# Stepwise edits to a nanobody against a bacterial M67 family peptidase

Target sequence: MKNETLTLAAHLIEAMIEHARNELPNECCGVLIGRYGVFERAIPITSIHPSPDSYFMSPEEQIEIFTELGKSGESFLGIYHSHPDGPAFPSGMDLKLAFHPEAVYLIISLKDRNHPEVRAYRIERENLSEILINTTAG

Starting nanobody (VHH): QVQLVESGGGLVQPGGSLRLSCVASGFTSSKYVSNWFRQAPGKEREFVAGVDVSRDSTYYADSVKGRFTVSRDDAKNTVYLQMNSLKPEDTGVYYCKRRKIREAKVLWGQGTQVTVSS

This is the structural model for those sequences.
């Protein structure tokens, strides 16, 4: 069992929670990018089949972002999505559709609207391990 | 000041039709998603239909597919919801929502009432 940890600035967590709240009652999704393994930006992506229990990131928005990363020298580091009414834990469908084993998967639960929960995972061929989040100021 | 204003709601019999309009003022981006939601009394707001304007793509909740159509008039900065074959379960306040691509911030209208009753 792997004891993996990631460091995440509080403002990125707050940005993802704001996005998740604003997409209620549906799931939100987006990507995390940065340099040298440091998470720097959370970019909202449109879910093209809006639903309260699934998401599907716009392929066109993904292509645009990845083109920009090639120019800027930033790297794709993670994917986030929200569960409006479920826990911060991947569903069976989340596991089946996790096609980026190199990415960190963050899930924001709004099951308790007043106390959002954010958790991070590594997903490889439906194998799941939790990554502990160390939140820094700033 | 940016605003969304819905109109076109009303009382209609089952099987009838209504067309809702969502007029945006002060909104200038051509890269946005506009969604319709509805809320029945005592229930949470639910997604109905939407359009990604930059990609000319539309999406529908299963409960309205084949009955509702989203369209738009870019010159009037207006998004429409044509509602056909209305059922009592379509009753509720209909809201339009707009979000610029890549931004988390959203804009909501105040809503327009649709009542389907015999």
């Amino acid at each position: 069992m792997k004891n993996e940890t990631l460091t995440l600035a509080a403002h990125l967590i707050e940005a993802m929670i704001e996005h998740a709240r604003n997409e209620l009652p549906n799931e939100c999704c987006g990507v995390l990018i940065g340099r040298y393994g440091v998470f720097e930006r959370a970019i909202p992506i449109t879910s093209i089949h809006p639903s309260p229990d699934s998401y599907f990131m716009s392929p066109e928005e993904q292509i645009e972002i990845f083109t920009e990363l090639g120019k800027s020298g930033e790297s794709f580091l993670g994917i986030y999505h929200s569960h409006p009414d479920g826990p911060a834990f991947p569903s069976g469908m989340d596991l089946k559709l996790a096609f980026h084993p190199e990415a960190v998967y963050l899930i924001i639960s709004l099951k308790d609207r007043n106390h959002p929960e954010v958790r991070a995972y590594r997903i490889e061929r439906e194998n799941l391990s939790e990554i502990l989040i160390n939140t820094t100021a700033g | 000041q940016v605003q969304l204003v819905e109109s076109g709601g009303g009382l209609v019999q089952p099987g009838g039709s209504l067309r809702l309009s969502c007029v945006a003022s002060g909104f200038t981006s051509s890269k946005y998603v506009s969604n319709w939601f509805r809320q029945a009394p005592g229930k949470e707001r639910e997604f109905v239909a939407g359009v990604d304007v930059s990609r000319d793509s539309t999406y529908y909740a299963d409960s309205v597919k084949g009955r509702f159509t989203v369209s738009r008039d870019d010159a009037k900065n207006t998004v429409y919801l044509q509602m056909n074959s209305l059922k009592p379960e379509d009753t509720g306040v209909y809201y339009c929502k707009r979000r610029k691509i890549r931004e988390a911030k959203v804009l909501w209208g105040q809503g327009t009432q649709v009542t389907v009753s015999s």

The target site is rich in glutamate. It spans one helix bearing His19, Asn22 and Glu23, another bearing Glu60, Glu61, Glu64, Ile65 and Glu68, and a strand and loop running from Ile43 to Pro50. Numbering is sequential along each chain and follows no antibody scheme. Edited residues belong to the binder, and their contact partners to the target.

All structures are computed, and each outcome reflects how a structure prediction model rates the interface, with nothing measured.

## Mutant 1: tyrosine in place of Arg55, proline in place of Arg99, tyrosine in place of Glu103

In CDR2, Arg55 rests against target Glu60 and forms a salt bridge with Glu64. In CDR3, Arg99 pairs with target Glu23 and hydrogen-bonds to Thr46, while Glu103 grazes Pro44. The mutant severely underperforms the starting design in silico and has no reliable pose. Removing two positive charges from an acidic interface may contribute, as may proline's constraint on the loop.

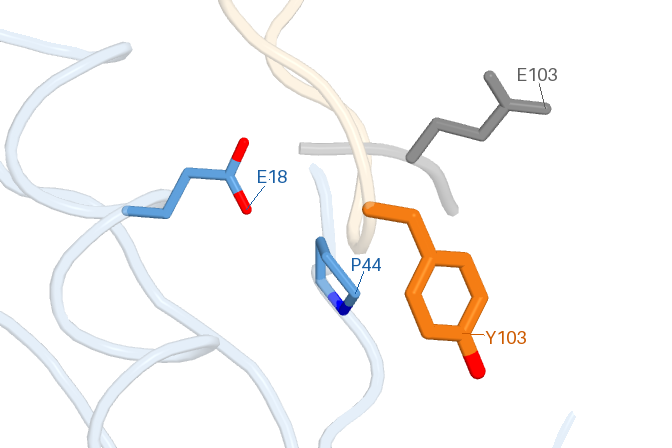
Tyrosine in place of Glu103, overlaid on the earlier pose near target Glu18 and Pro44, with the old side chain gray, the new one orange and target residues blue. Only one of the repeated predictions is pictured each time, with dashes for its possible hydrogen bonds; the text goes by what most predictions agree on, which may be fewer bonds.

## Mutant 2: glutamate in place of Asp52, threonine in place of Ser57, threonine in place of Val106

Asp52 of CDR2 lies near the like-charged target Glu61, Ser57 has no lasting partner, and Val106 of CDR3 leans on target Asn22. These edits are expected to hurt badly, leaving the binder's placement uncertain. A longer acid at position 52 could sharpen the repulsion, though that edit is not isolated.

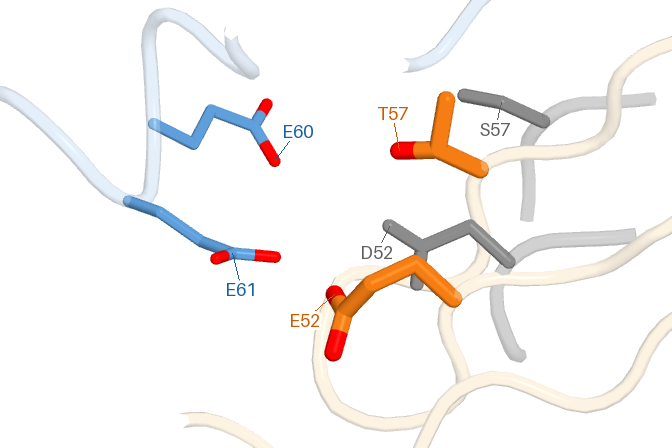
Glutamate in place of Asp52 and threonine in place of Ser57, near target Glu60 and Glu61.

## Mutant 3: leucine in place of Val33, phenylalanine in place of Ile101, leucine in place of Arg102

Val33 of CDR1 touches target Thr46. In CDR3, Ile101 meets target Glu61, and Arg102 lies against Ile43 while bridging to Glu64 and Glu68. The modelled interface deteriorates sharply, and no convincing complex emerges. Added bulk and lost charge are both possible causes.

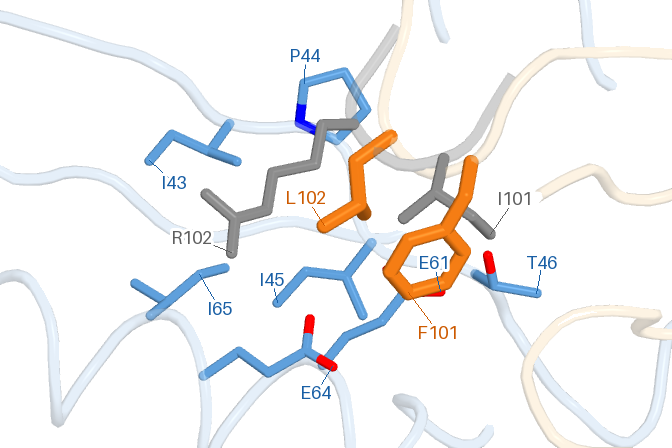
Leucine in place of Arg102 and phenylalanine in place of Ile101, overlaid on the earlier pose near target Ile43, Glu61 and Glu64.

## Mutant 4: tryptophan in place of Tyr32, lysine in place of Arg55, leucine in place of Arg102

Tyr32 of CDR1 makes no persistent contact, whereas both arginines pair with target Glu64. The combination is predicted to be harmless but no improvement, so the starting design stays.

The pose shifts. Trp32 and Lys55 find no stable partner, and Leu102 packs against target Ile65 and Glu68. Binder Lys31 now bridges to target Glu64, and binder Asp52 hydrogen-bonds to target Ser58. These gains may offset the losses, which also include the Val33 contact and the Arg99 salt bridge.

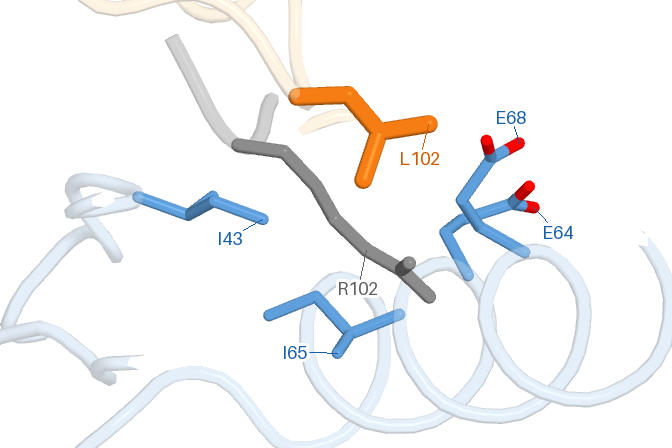
Leucine in place of Arg102 near target Ile43, Glu64, Ile65 and Glu68, with the old binder overlaid on the new pose.

## Mutant 5: histidine in place of Arg55

Arg55 contacts target Glu60 and Glu64 at the acidic helix. This edit is favored by the calculation, and the mutant becomes the best design so far.

His55 keeps the Glu60 contact and exchanges the Glu64 salt bridge for a hydrogen bond, while binder Tyr59 leaves target Ile48. A compact ring may fit here better than a long, flexible chain.

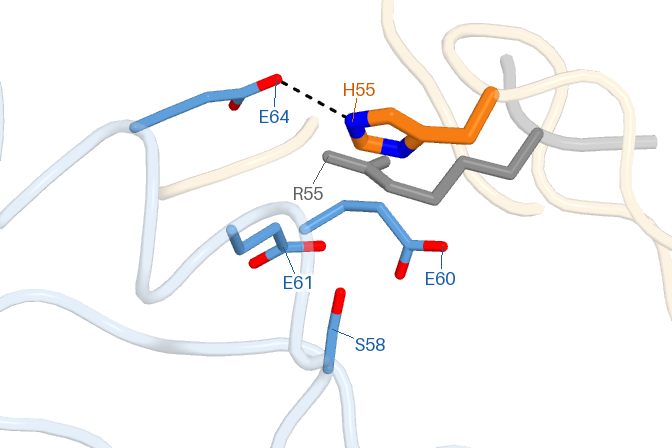
Histidine in place of Arg55, near target Ser58, Glu60, Glu61 and Glu64.

## Mutant 6: arginine in place of Val106

Val106 sits against target Asn22. The mutant falls far below the best design so far in silico, with no dependable pose. The contacts do not explain this, since positive charge would seem to suit nearby target Glu23.

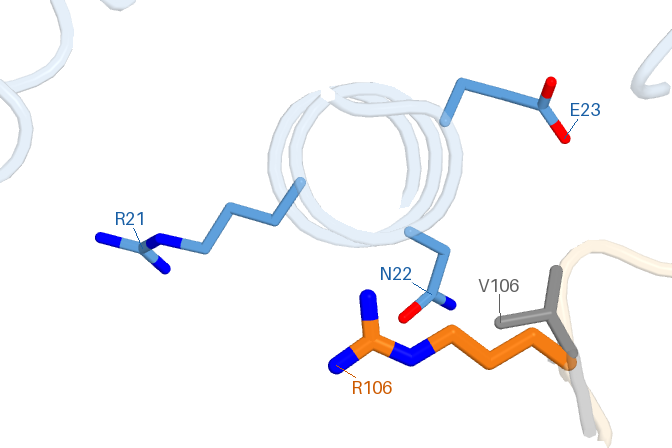
Arginine in place of Val106, near target Arg21, Asn22 and Glu23.

## Mutant 7: serine in place of Asp52, alanine in place of Arg99, phenylalanine in place of Arg102

Asp52 neighbors target Glu61, and the arginines pair with target Glu23, Glu64 and Glu68. The edits are predicted to be very harmful, and the model cannot place the binder confidently. Any relief from removing the acid is perhaps outweighed by the lost salt bridges.

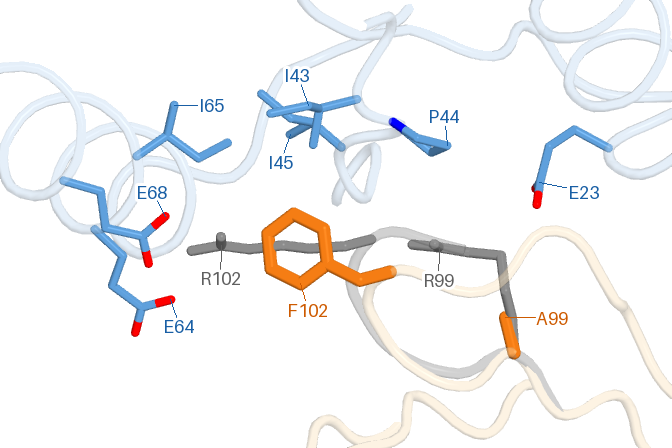
Phenylalanine in place of Arg102 and alanine in place of Arg99, overlaid on the earlier pose near target Glu23, Glu64 and Glu68.

## Mutant 8: arginine in place of Lys31, tryptophan in place of Tyr59, arginine in place of Val106

Lys31 of CDR1 has no regular partner, Tyr59 of CDR2 touches target Pro50, and Val106 touches target Asn22. The modelled interface improves, making this the best design so far.

Arg31 forms a salt bridge with target Glu64, and the broader Trp59 ring covers target Thr46, Ile48 and His49. Arg106 packs against target Asn22 and hydrogen-bonds to its backbone. Because Arg106 alone is strongly disfavored, its effect apparently depends on the accompanying edits.

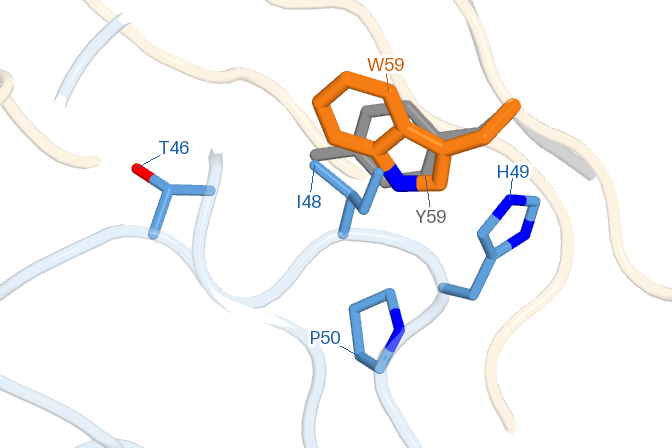
Tryptophan in place of Tyr59, near target Thr46, Ile48, His49 and Pro50.

## Mutant 9: isoleucine in place of Val33, tyrosine in place of Ile101, methionine in place of Ala104

Val33 meets target Thr46 and Ile101 meets Glu61. Ala104 of CDR3 touches target His19 and hydrogen-bonds through its backbone to Asn22. The calculation strongly disfavors this mutant.

Tyr101 adds a hydrogen bond to target Glu64 and Met104 reaches Ala15, Ala42 and Pro44, but Ile33 only brushes the target. The Ala104 backbone bond, the Arg99 salt bridge and some packing by binder Trp59 and Arg102 disappear, suggesting that the added bulk unseats the loops.

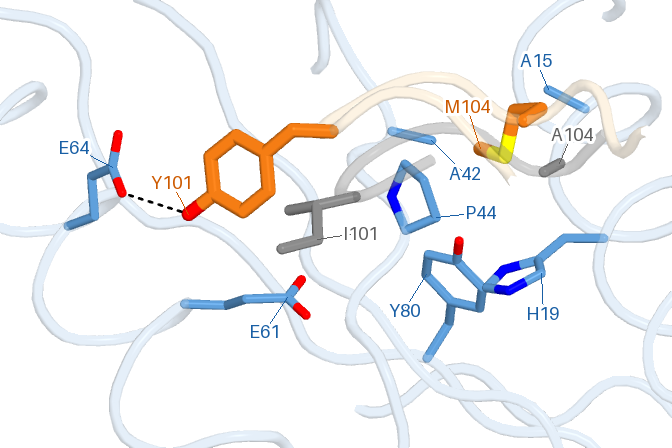
Methionine in place of Ala104 and tyrosine in place of Ile101, near target His19, Pro44, Glu61 and Glu64.

## Mutant 10: lysine in place of Asp52, valine in place of Arg99, tyrosine in place of Arg102

Asp52 faces target Glu61, while Arg99 and Arg102 tie CDR3 to both target helices. These edits are expected to hurt greatly, and the pose is unresolved. Reversing the charge at position 52 apparently cannot compensate for losing both arginines.

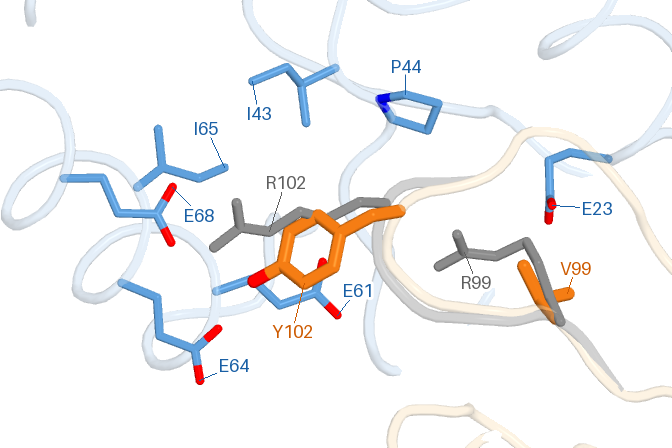
Tyrosine in place of Arg102 and valine in place of Arg99, overlaid on the earlier pose near target Glu23, Glu64 and Glu68.

## Mutant 11: arginine in place of His55, tyrosine in place of Trp59, phenylalanine in place of Arg102

His55 hydrogen-bonds to target Glu64, Trp59 covers the loop around Ile48, and Arg102 bridges to Glu64 and Glu68. The mutant underperforms by a wide margin in silico.

Arg55 pairs with target Glu61, Tyr59 hydrogen-bonds to the Ile48 backbone, and Phe102 packs among Ile43, Ile45 and Ile65. The ring cannot neutralize the neighboring glutamates, which may matter, although the two reversions could also be responsible.

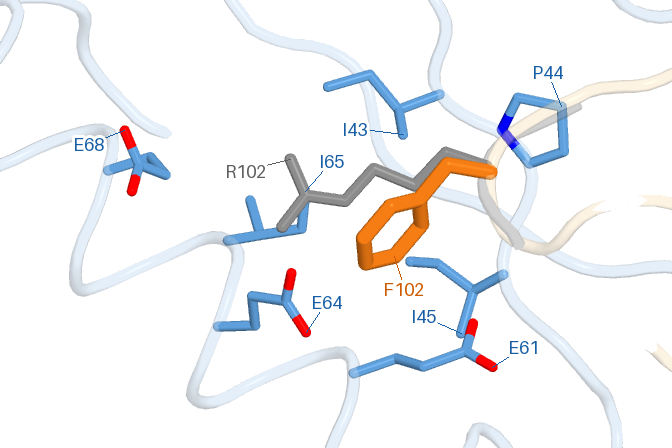
Phenylalanine in place of Arg102, near target Ile43, Ile45, Glu64, Ile65 and Glu68.

## Mutant 12: lysine in place of Arg31, tyrosine in place of Trp59, leucine in place of Arg102

Both arginines pair with target Glu64, and Trp59 lies over Thr46, Ile48 and His49. The modelled interface deteriorates severely, yielding no trustworthy pose. Leu102 is tolerated in the shifted pose of mutant 4, so its cost probably depends on context.

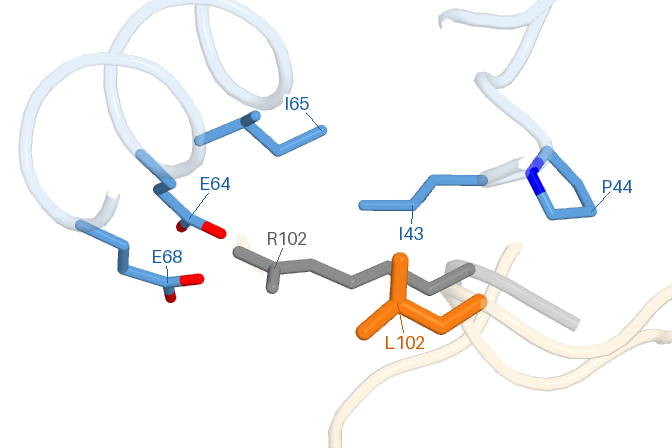
Leucine in place of Arg102, overlaid on the earlier pose near target Ile43, Glu64, Ile65 and Glu68.

## Mutant 13: glutamate in place of Asn35, asparagine in place of Ile101, lysine in place of Arg106

Asn35 of CDR1 skims target Pro50, Ile101 rests on Glu61, and Arg106 binds the Asn22 backbone. The set is predicted to be highly harmful.

Asn101 hydrogen-bonds to target Glu61 and Lys106 pairs with Glu23, but Glu35 brings negative charge near that same Glu23. This repulsion may contribute, along with contacts lost by binder Val33, His55 and Trp59.

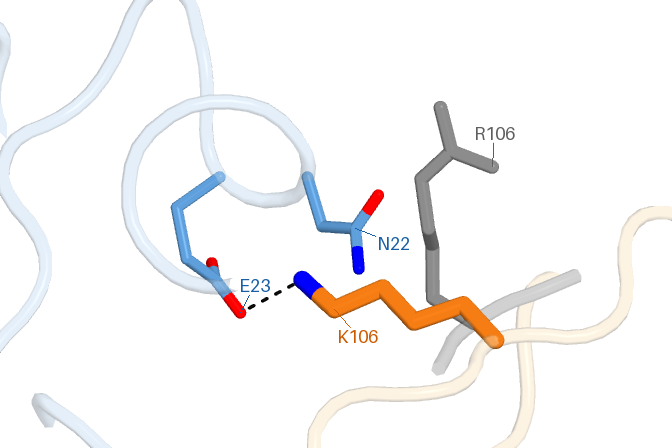
Lysine in place of Arg106, near target Asn22 and Glu23.

## Mutant 14: glycine in place of Arg102

Arg102 spans target Ile43, Glu64 and Glu68. This single edit is heavily disfavored by the calculation, and no settled pose remains. Glycine removes both packing and charge and may loosen CDR3, so position 102 appears to be an anchor.

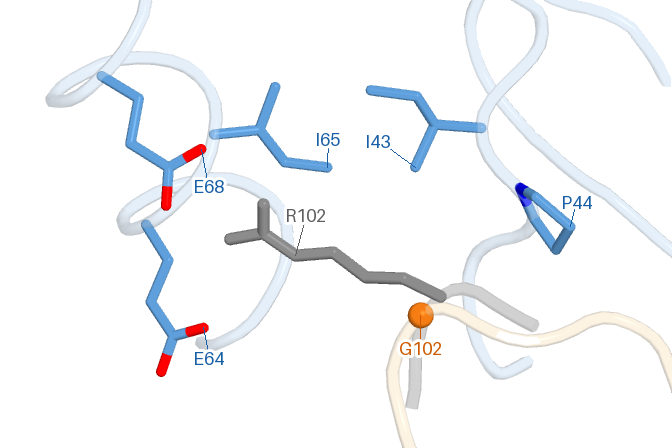
Glycine in place of Arg102, overlaid on the earlier pose near target Ile43, Glu64 and Glu68.

## Mutant 15: lysine in place of Arg31, tryptophan in place of Arg102, leucine in place of Ala104

The arginines share target Glu64, and Ala104 sits by His19 and Asn22. In silico, the mutant greatly underperforms the best design so far.

Trp102 packs against target Ile43 and the acidic helix, and Leu104 reaches Ala15, Glu18 and Pro44. However, Lys31 has no firm partner and binder Arg99 loses its salt bridge. The extra packing seems a poor exchange for charge pairing.

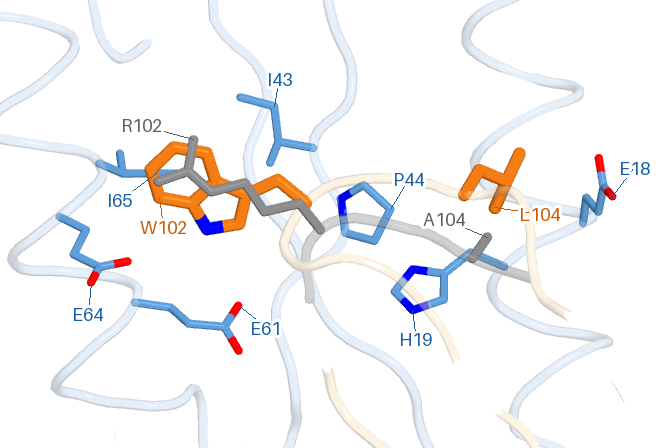
Tryptophan in place of Arg102 and leucine in place of Ala104, near target His19, Ile43, Glu64 and Ile65.

## Mutant 16: glutamine in place of Arg31, lysine in place of Arg102, lysine in place of Arg106

Arg31 and Arg102 engage the target's acidic helix, and Arg106 engages Asn22. The edits are expected to hurt considerably, and the docking is uncertain. Lysine keeps the charge but may not reproduce arginine's reach and multiple hydrogen bonds.

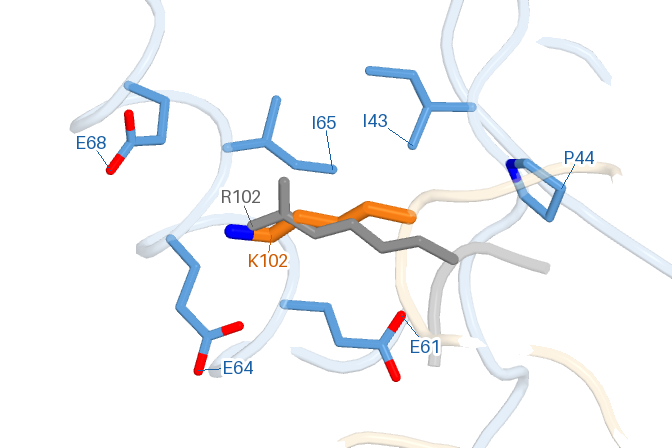
Lysine in place of Arg102, near target Ile43, Glu64 and Glu68.

## Mutant 17: asparagine in place of Asp52, methionine in place of Arg99, tyrosine in place of Glu103

Asp52 lies by target Glu61, Arg99 binds Glu23 and Thr46, and Glu103 lightly touches Pro44. The calculation ranks this mutant far lower and finds no credible pose. Methionine cannot replace the polar bonds of Arg99, which is one possible cause.

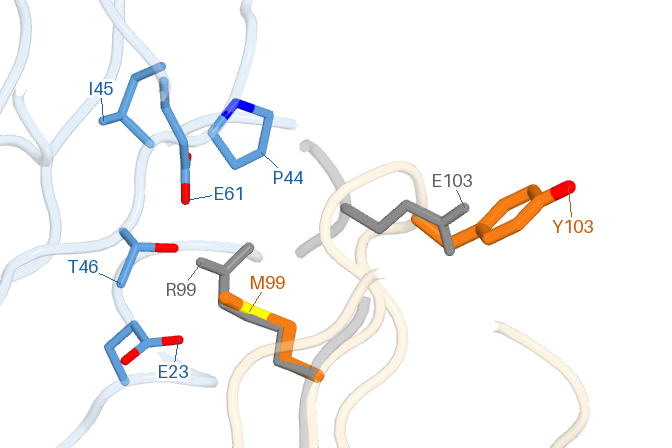
Methionine in place of Arg99 and tyrosine in place of Glu103, overlaid on the earlier pose near target Glu23, Pro44 and Thr46.

## Mutant 18: arginine in place of Lys97, histidine in place of Arg99, glycine in place of Ala104

Lys97 of CDR3 and Arg99 both pair with target Glu23, and Arg99 also bonds to Thr46. Ala104 contacts target His19 and Asn22. The mutant outperforms the best design so far in silico and replaces it.

His99 packs against target Thr46 and keeps the hydrogen bond, unlike the nonpolar side chains tried here, which cannot form one. Arg97 holds target Glu23, joined by binder Arg106, which gives up its Asn22 backbone bond. Gly104 retains its own bond to Asn22, and binder Phe37 gains a contact with target Pro50. The edits probably succeed together by redistributing these polar contacts.

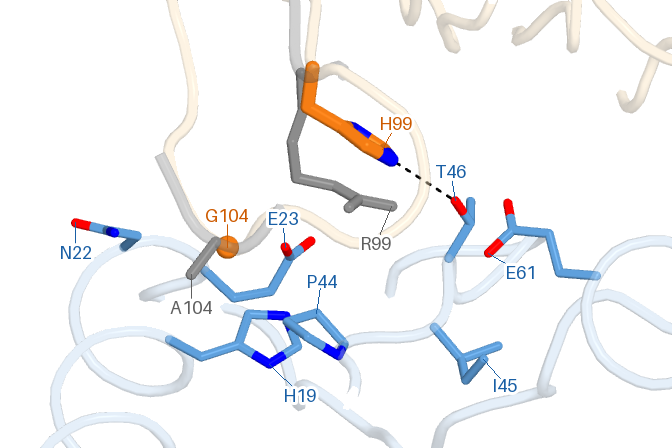
Histidine in place of Arg99 and glycine in place of Ala104, near target His19, Asn22, Glu23 and Thr46.

## The resulting design

Mutant 18 is the best overall, combining its own edits with those of mutants 5 and 8. It far outperforms the starting design in silico, and its interface is predicted with confidence.

Final sequence: QVQLVESGGGLVQPGGSLRLSCVASGFTSSRYVSNWFRQAPGKEREFVAGVDVSHDSTWYADSVKGRFTVSRDDAKNTVYLQMNSLKPEDTGVYYCRRHKIREGKRLWGQGTQVTVSS

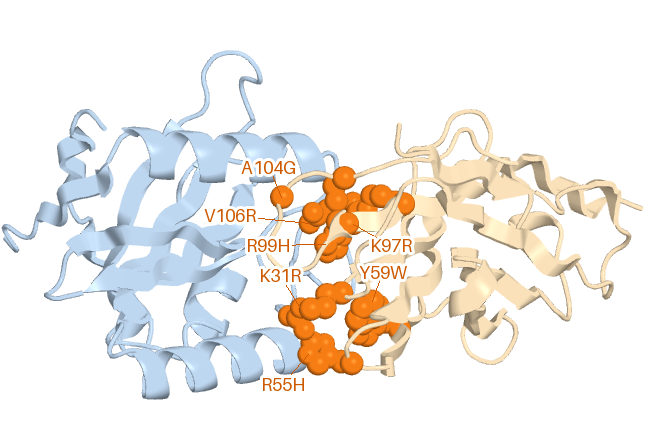
The final complex, with the target pale blue, the binder pale orange and side chains that differ from the start as orange spheres.

## What the predictions favor

The predictions favor a binder that meets both acidic patches with arginine: Arg31 and Arg102 at target Glu64, with Arg102 also reaching Glu68, and Arg97 and Arg106 at target Glu23. Histidines supply compact hydrogen-bonding groups, His55 for target Glu64 and His99 for Thr46. Binder Trp59 and framework Phe37 and Phe47 cover the target loop from Ile48 to Pro50. Modest side chains suit positions 33 and 101, and a small residue at 104 goes with a backbone bond to target Asn22.

The calculation disfavors glycine at 102 and, in combinations, aromatics at 102, nonpolar residues at 99, bulk at 104 and an added acid near target Glu23. No mutant replacing Asp52 helps, despite its like-charged neighbor. Most of these preferences come from grouped edits and, as Arg106 shows, may depend on the rest of the binder.